User: The target is a bacterial type I restriction enzyme R protein N-terminal domain-containing protein.

Target sequence: MTLSTEDQVRDYAKEILGFDEIEENINQGTGQITTFNQLGFKEYSDKPDGWYLPKNMNDVAIILETKSEERDISKQIFIDELIKNIDIISSKYKKTIGILYNGKEIAIYKNKELIRVANKLQHMQ

Starting nanobody, numbered sequentially: QLQLVESGGGLVQAGGSMRLSCAASRNIGFFRVGWHRQAPGKQRELVAKILLVFTDYADSVKGRFTISRDNTKNTVYLQMNSLKVEDTAVYYCAAGAIVGGFKYWGQGTQVTVSS

A model of the two together, with the target as the first chain:
Amino acid sequence: MTLSTEDQVRDYAKEILGFDEIEENINQGTGQITTFNQLGFKEYSDKPDGWYLPKNMNDVAIILETKSEERDISKQIFIDELIKNIDIISSKYKKTIGILYNGKEIAIYKNKELIRVANKLQHMQ
Amino acid sequence: QLQLVESGGGLVQAGGSMRLSCAASRNIGFFRVGWHRQAPGKQRELVAKILLVFTDYADSVKGRFTISRDNTKNTVYLQMNSLKVEDTAVYYCAAGAIVGGFKYWGQGTQVTVSS
């Protein structure tokens, strides 16, 4: 499967990471146009690529940013974008995970600290 | 297609300790993993869960139970200390993708705590 566009990467991440599941008491989804304001974070027009927002604010919240396959996710501009989104959700959640993914590499942040980089999601299929 | 097999259950006296194991058929490093239990006549309840470095516990077991993971063995553990008769149940290991619900379930292992 070719994951060359950001839309293709986001769709793959939706399936493999589980954002397409429906869980009671959790606001979760993926998209291009949903703003943080629409997700309950007043005055933020930023648009995450994926979100997992439990009603219990003591649980872990997750934010996803996807890039097309040719983008280097180690570039600071992409990391800063993810960190800003983490900062937005940190107004309500003490435990956050940020995910930056381009179809080839995944970077995972605990709050704002990079804790893992991996080259594939094969073991999750 | 992820298969989970629990082991380590059995009979134990109140106040004792027991460690349950959940062996996965493949790498579960990016999986959300949880232990659930179901006592006779009761609904199944989440006991503990682990997602990456984050853990969470039901109030009834906080301070007594510890969930952990050994990714080199594709195994998740539940260390149960200071066991009470009320902890008697079938314990199930469950897993799902990093986001989303618990999709994969083991067969369960019986834990019986005698007074």
């Amino acid at each position: 499967m070719t994951l060359s566009t950001e839309d293709q990467v986001r769709d793959y991440a939706k399936e493999i990471l589980g954002f397409d599941e429906i869980e009671e008491n959790i606001n979760q989804g993926t998209g291009q146009i949903t703003t943080f304001n629409q997700l309950g974070f007043k005055e933020y027009s930023d648009k995450p690529d994926g979100w997992y927002l439990p009603k219990n604010m003591n649980d872990v919240a997750i934010i996803l940013e996807t890039k097309s396959e040719e983008r280097d996710i180690s570039k600071q501009i992409f990391i800063d974008e993810l960190i800003k989104n983490i900062d937005i959700i940190s107004s309500k959640y003490k435990k956050t995970i940020g995910i930056l993914y381009n179809g080839k590499e995944i970077a995972i942040y605990k709050n704002k600290e990079l804790i893992r980089v991996a080259n594939k999601l094969q073991h999750m299929q | 297609q992820l298969q989970l097999v629990e082991s380590g259950g059995g009979l134990v006296q109140a106040g004792g300790s027991m460690r349950l194991s959940c062996a996965a058929s493949r790498n579960i490093g990016f999986f959300r993993v949880g232990w659930h239990r179901q006592a006779p006549g009761k609904q199944r309840e989440l006991v503990a869960k682990i997602l990456l470095v984050f853990t969470d516990y039901a109030d009834s077991v906080k301070g007594r139970f510890t969930i952990s993971r050994d990714n080199t063995k594709n195994t998740v553990y539940l260390q149960m200390n200071s066991l009470k008769v009320e902890d008697t149940a079938v314990y199930y290991c469950a897993a799902g993708a990093i986001v989303g619900g618990f999709k994969y379930w083991g067969q369960g292992t019986q834990v019986t705590v005698s007074s």

All structures and binding changes here are computed predictions, not measurements.

What affinity change is expected from the binder mutations Arg26Leu+Phe102His?

Reply: None to speak of. In CDR1, Arg26 gives up a hydrogen bond to the backbone of target Gln125, which seems dispensable. Position 102 in CDR3 has no lasting contact either way. The starting design remains the template.

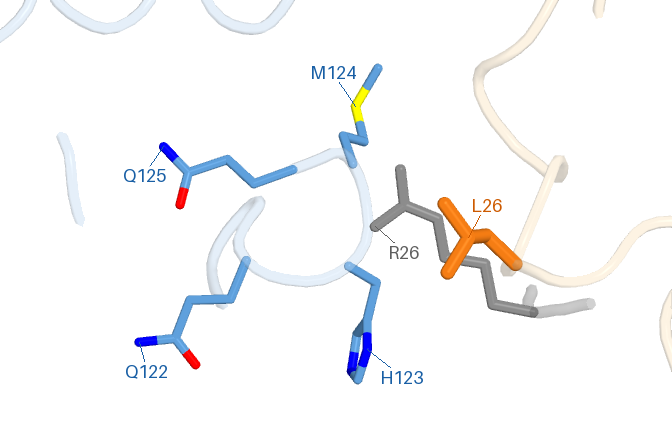
Arg26Leu near target Met124 and Gln125, with the old side chain gray, the new orange and target residues blue. In every panel, a dashed line is a polar contact in that particular model; the discussion ignores those that don't recur across predictions.

User: Is Phe30Met+Leu52Trp predicted to be the better binder?

Reply: No, predicted worse. The template's Phe30 lies against target Ile108, Met124 and their neighbors, while its Leu52, in CDR2, meets target Ile97. The variant cannot be placed reliably, so disruption of this hydrophobic fit is only a guess.

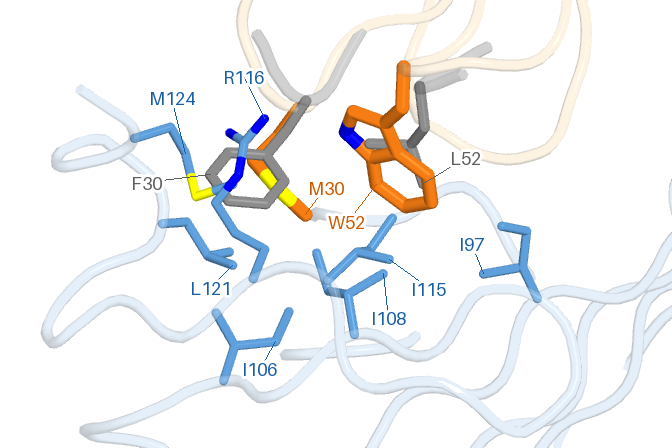
Phe30Met+Leu52Trp near target Ile97, Ile108 and Met124.

User: Does Val99Leu bind more tightly than the template?

Reply: No, less tightly in the model. Val99 in CDR3 forms a backbone hydrogen bond with target Leu17 and nestles among Gly18, Phe19, Tyr52 and Ile62. Leucine may be too large there, though its position is uncertain.

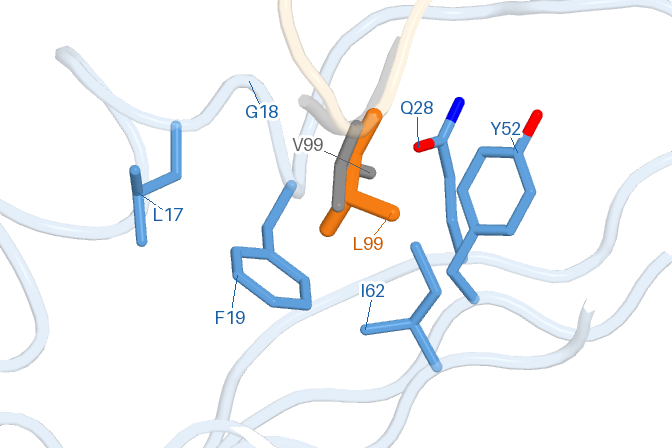
Val99Leu near target Leu17, Phe19 and Tyr52.

User: Should Phe31Thr+Lys103Arg strengthen or weaken binding?

Reply: Neither; predicted binding stays about the same. Arginine preserves the positive charge at CDR3 position 103 and its salt bridge to target Glu21. Threonine loses only a glancing CDR1 contact with target His123. The template stands.

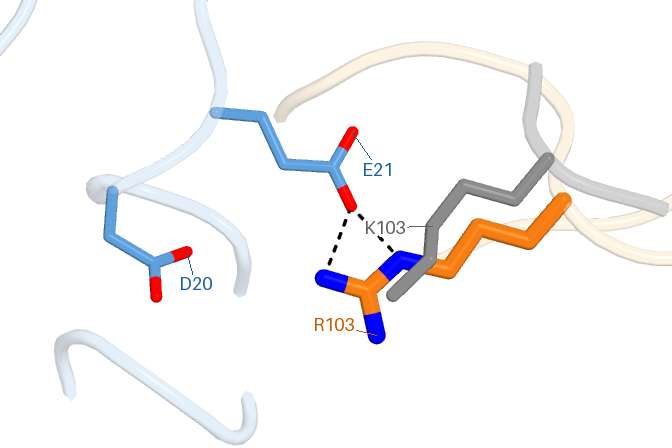
Lys103Arg near target Asp20 and Glu21.

User: I'm curious whether Phe31Tyr+Ile98Val holds the target more firmly.

Reply: No, just as firmly by prediction, so neither is kept. Tyr31 reaches target Met124 and hydrogen-bonds to the Gln125 backbone. In CDR3, Val98 gains a backbone bond to target Leu17 but loses Ile99. Binder Lys49 also loses its salt bridge to target Asp59, so gains and losses may cancel.

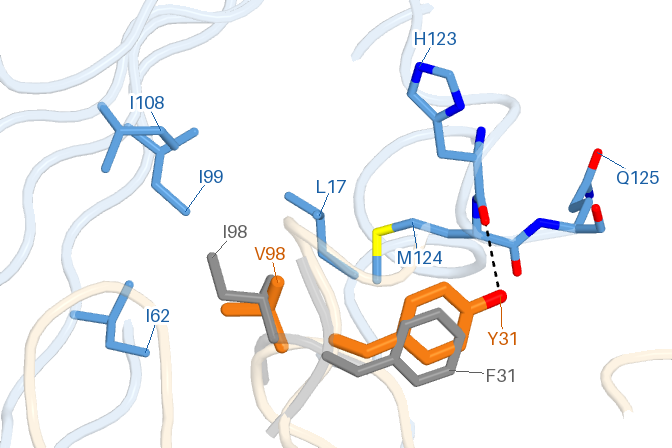
Phe31Tyr+Ile98Val near target Leu17, Ile99, Met124 and Gln125.

User: What is the expected affinity change for Asn27His+Lys49His?

Reply: A decrease. Asn27 in CDR1 only grazes target His123, whereas Lys49 in CDR2 pairs with target Asp59. Mostly neutral histidine could weaken that pairing, but the variant has no dependable structure and neither mutation is tested alone.

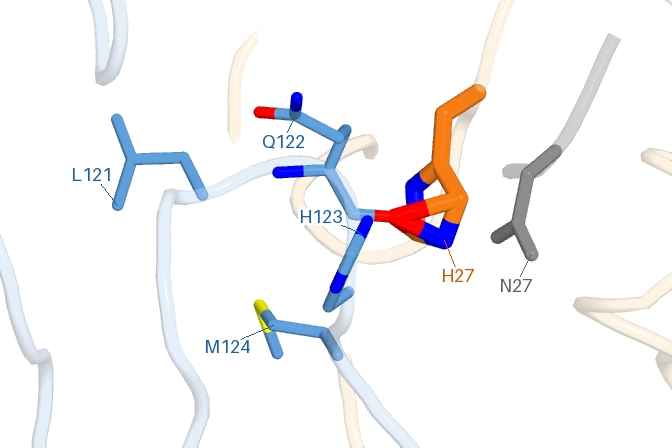
Asn27His near target Gln122 and His123.

User: Is Arg26Ser+Phe54Thr predicted to bind better?

Reply: No, predicted worse, with no trustworthy placement. Phe54 in CDR2 covers target Val60, Lys95, Thr96, Ile97 and Lys110. Since the first round tolerates replacing binder Arg26, losing this broad ring is the likelier cause, though unproven.

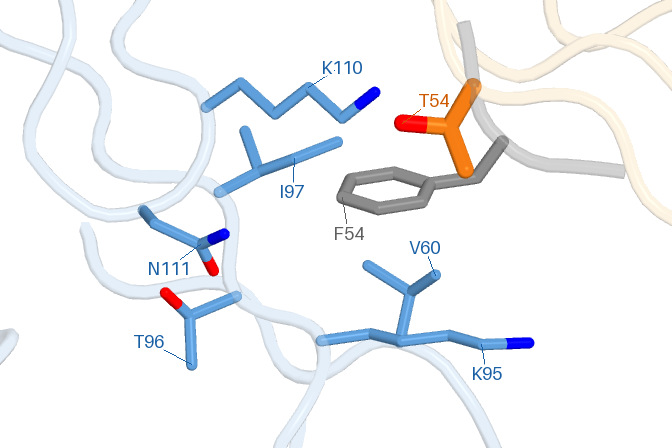
Phe54Thr near target Val60, Ile97 and Lys110.

User: Does Val99Ala bind more tightly than the template?

Reply: Yes, far more tightly in the model. Alanine keeps the backbone bond to target Leu17 and contact with Phe19 and Tyr52, releases Gly18 and Ile62, and adds a hydrogen bond from its backbone to target Gln28. A smaller side chain probably lets the loop settle better. This becomes the template.

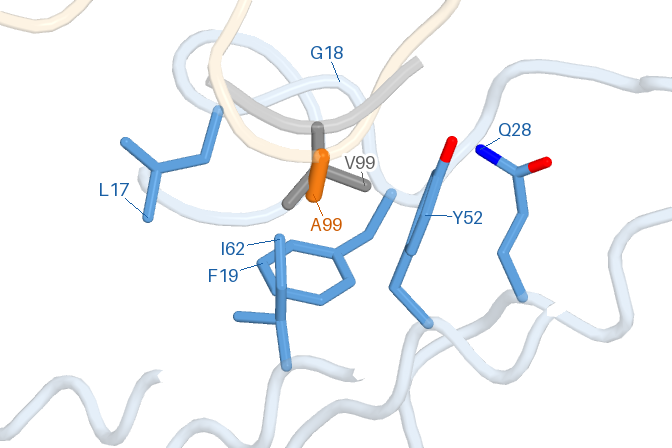
Val99Ala near target Leu17, Phe19, Gln28 and Tyr52.

User: Is Gly100Trp predicted to strengthen or weaken binding?

Reply: Predicted to weaken it greatly. Gly100 in CDR3 skims several target residues, including Gln28 and Tyr52. Tryptophan leans on target Leu17, Gly18 and Glu21, while binder Ala99 trades its bond to target Gln28 for one to the Phe19 backbone. The added bulk seems to displace the loop.

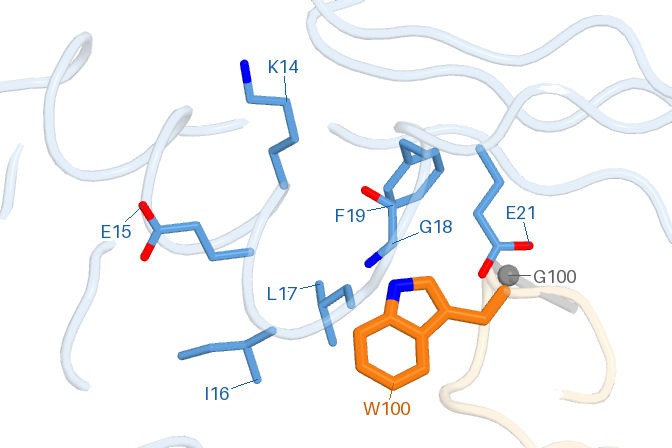
Gly100Trp near target Leu17, Gly18 and Glu21.

User: I wonder whether Gly29Asp+Ala97Lys leaves the target more firmly bound.

Reply: Yes, more firmly by prediction. In CDR1, Asp29 turns a faint contact with target Arg116 into a salt bridge. In CDR3, Lys97 retains contact with target Leu17 and adds Gly18, a hydrogen bond to the Glu15 backbone and a salt bridge to Glu21. Both charges complement the target, so either may contribute. Both join the template.

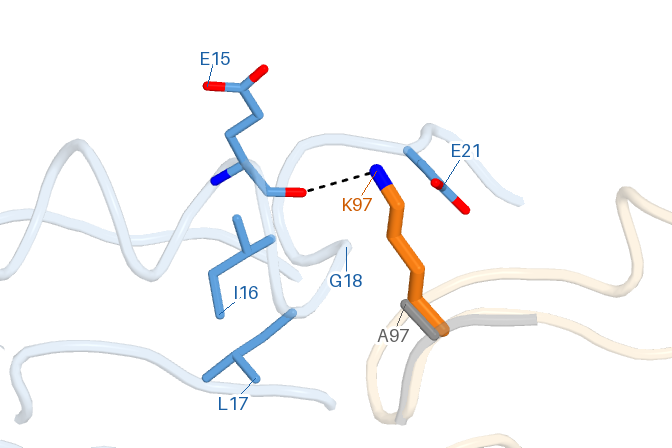
Ala97Lys near target Glu15, Leu17 and Glu21.

User: What affinity change is expected for Leu52Ile+Ala99Ile?

Reply: A large decrease. Binder position 52 keeps target Ile97 but loses Ile115. The new isoleucine at 99 touches more of the target, including Ile62, yet lacks the Gln28 bond. Crowding there is plausible, although both mutations may matter.

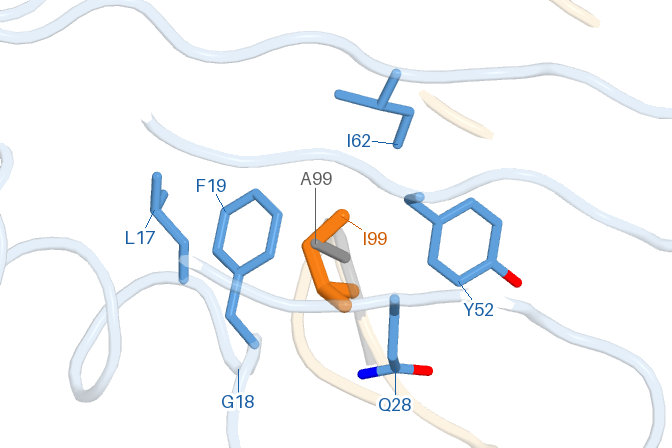
Ala99Ile near target Phe19, Gln28 and Ile62.

User: Is Phe30Leu+Phe31Ala predicted to be the better binder?

Reply: Yes, predicted better. Leu30 keeps target Ile108 but drops Arg116, Ala118 and His123, and Ala31 brushes target Met124 where phenylalanine had no stable partner. Framework Leu2 now rests against target Met124 with a backbone hydrogen bond, and binder Arg26 bonds to target His123's backbone. Slimming CDR1 may accommodate the target's tail, outweighing binder Lys97's lost bridge to target Glu21. Both mutations enter the template.

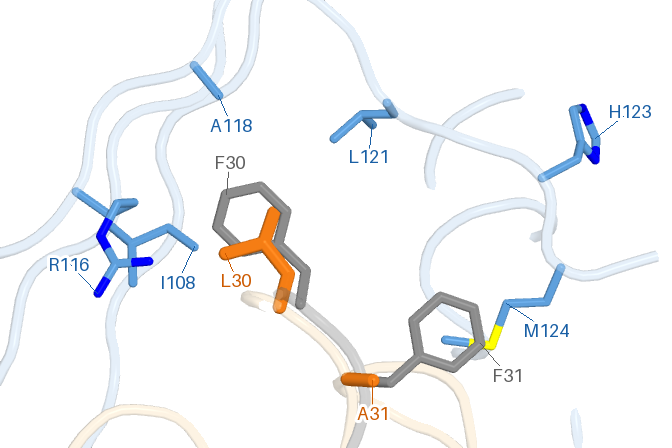
Phe30Leu+Phe31Ala near target Ile108, His123 and Met124.

User: Does Asp29Trp+Ala99Thr bind more tightly than the template?

Reply: No, less tightly in the model. Trp29 spreads over target Ile106, Ile108, Arg116 and Ala118 but sacrifices the salt bridge. Thr99 hydrogen-bonds to the target backbone at Leu17 and Phe19 but loses Gln28. Either loss could outweigh the new contacts.

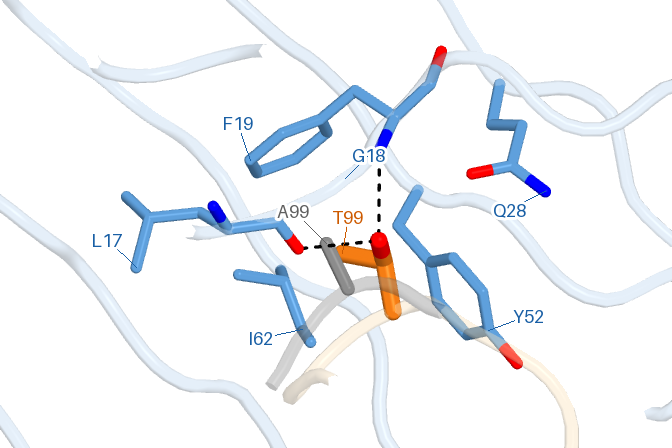
Ala99Thr near target Leu17, Phe19 and Gln28.

User: Should Asp56Leu+Gly96Phe strengthen or weaken binding?

Reply: It is predicted to weaken it. Leu56 in CDR2 removes a like charge beside target Asp59, and CDR3 position 96 goes from grazing target Met124 to resting on Glu21. However, binder Leu2 and Arg26 lose their bonds to the target's tail, which may cost more than the relieved repulsion gains.

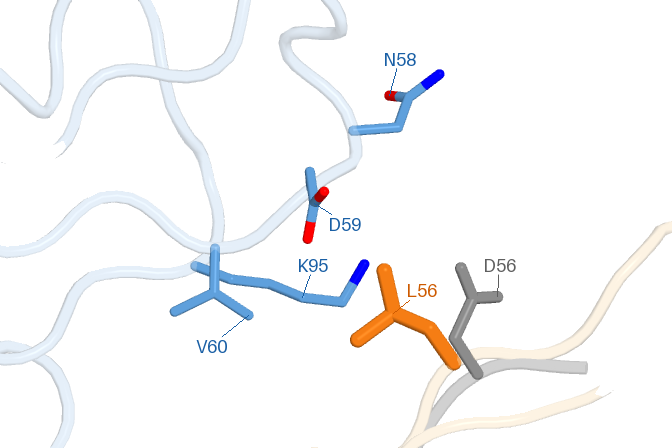
Asp56Leu near target Asp59 and Val60.

User: I'm curious whether Asp29Glu+Arg32Ser grips more firmly.

Reply: No, less firmly by prediction. Glu29 preserves the bridge to target Arg116, but Ser32 in CDR1 loses arginine's hydrogen bond and packing with target Tyr52, a plausible cause. Salt bridges from binder Lys49 and Lys97 to target Asp59 and Glu15, respectively, also disappear.

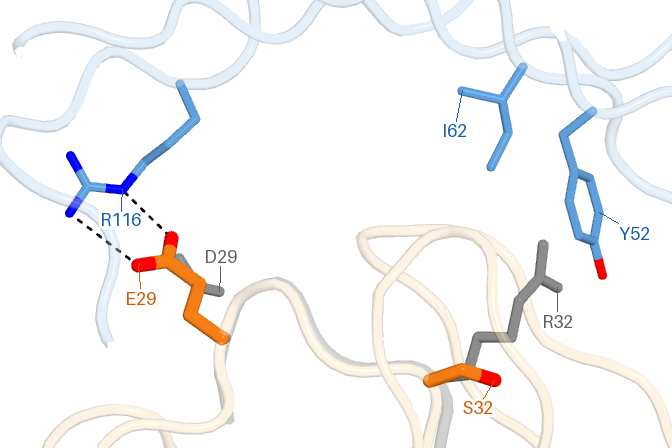
Asp29Glu+Arg32Ser near target Tyr52 and Arg116.

User: What is the expected affinity change for Ala99Val?

Reply: A decrease. Restoring valine regains target Gly18 and Ile62 but forfeits the Gln28 bond, and neighboring CDR3 contacts with target Glu21 and Glu23 rearrange. This lone reversal supports a preference for a small side chain, and alanine stays.

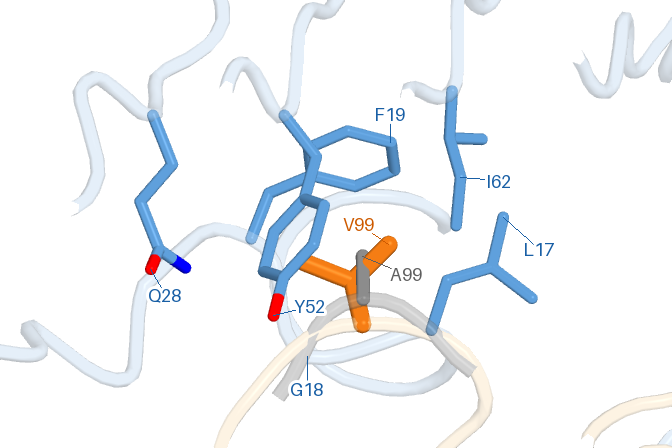
Ala99Val near target Gly18, Gln28 and Ile62.

User: Which design is best overall, and what does this target want?

Reply: The best carries Gly29Asp+Phe30Leu+Phe31Ala+Ala97Lys+Val99Ala and is predicted to bind far better than the start, with a confidently modelled interface.

Final sequence: QLQLVESGGGLVQAGGSMRLSCAASRNIDLARVGWHRQAPGKQRELVAKILLVFTDYADSVKGRFTISRDNTKNTVYLQMNSLKVEDTAVYYCAAGKIAGGFKYWGQGTQVTVSS

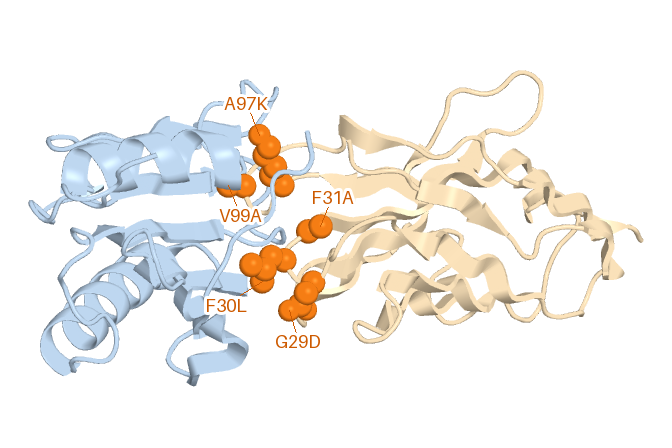
The whole final complex, with the target pale blue, the binder pale orange and mutated side chains as orange spheres.

The predictions favor a compact CDR3 tip, with alanine at 99 and glycine at 100, allowing backbone bonds to target Leu17 and Gln28. Paired mutations suggest an acid at binder position 29 facing target Arg116, lysine at 97 near target Glu15, and smaller side chains at binder positions 30 and 31.

They also favor, less directly, keeping binder Leu52 and Phe54 on the hydrophobic patch around target Ile97, binder Arg32 against target Tyr52, and binder Lys49 opposite target Asp59. They disfavor larger, branched side chains at binder position 99 and tryptophan at 100, even when these add packing.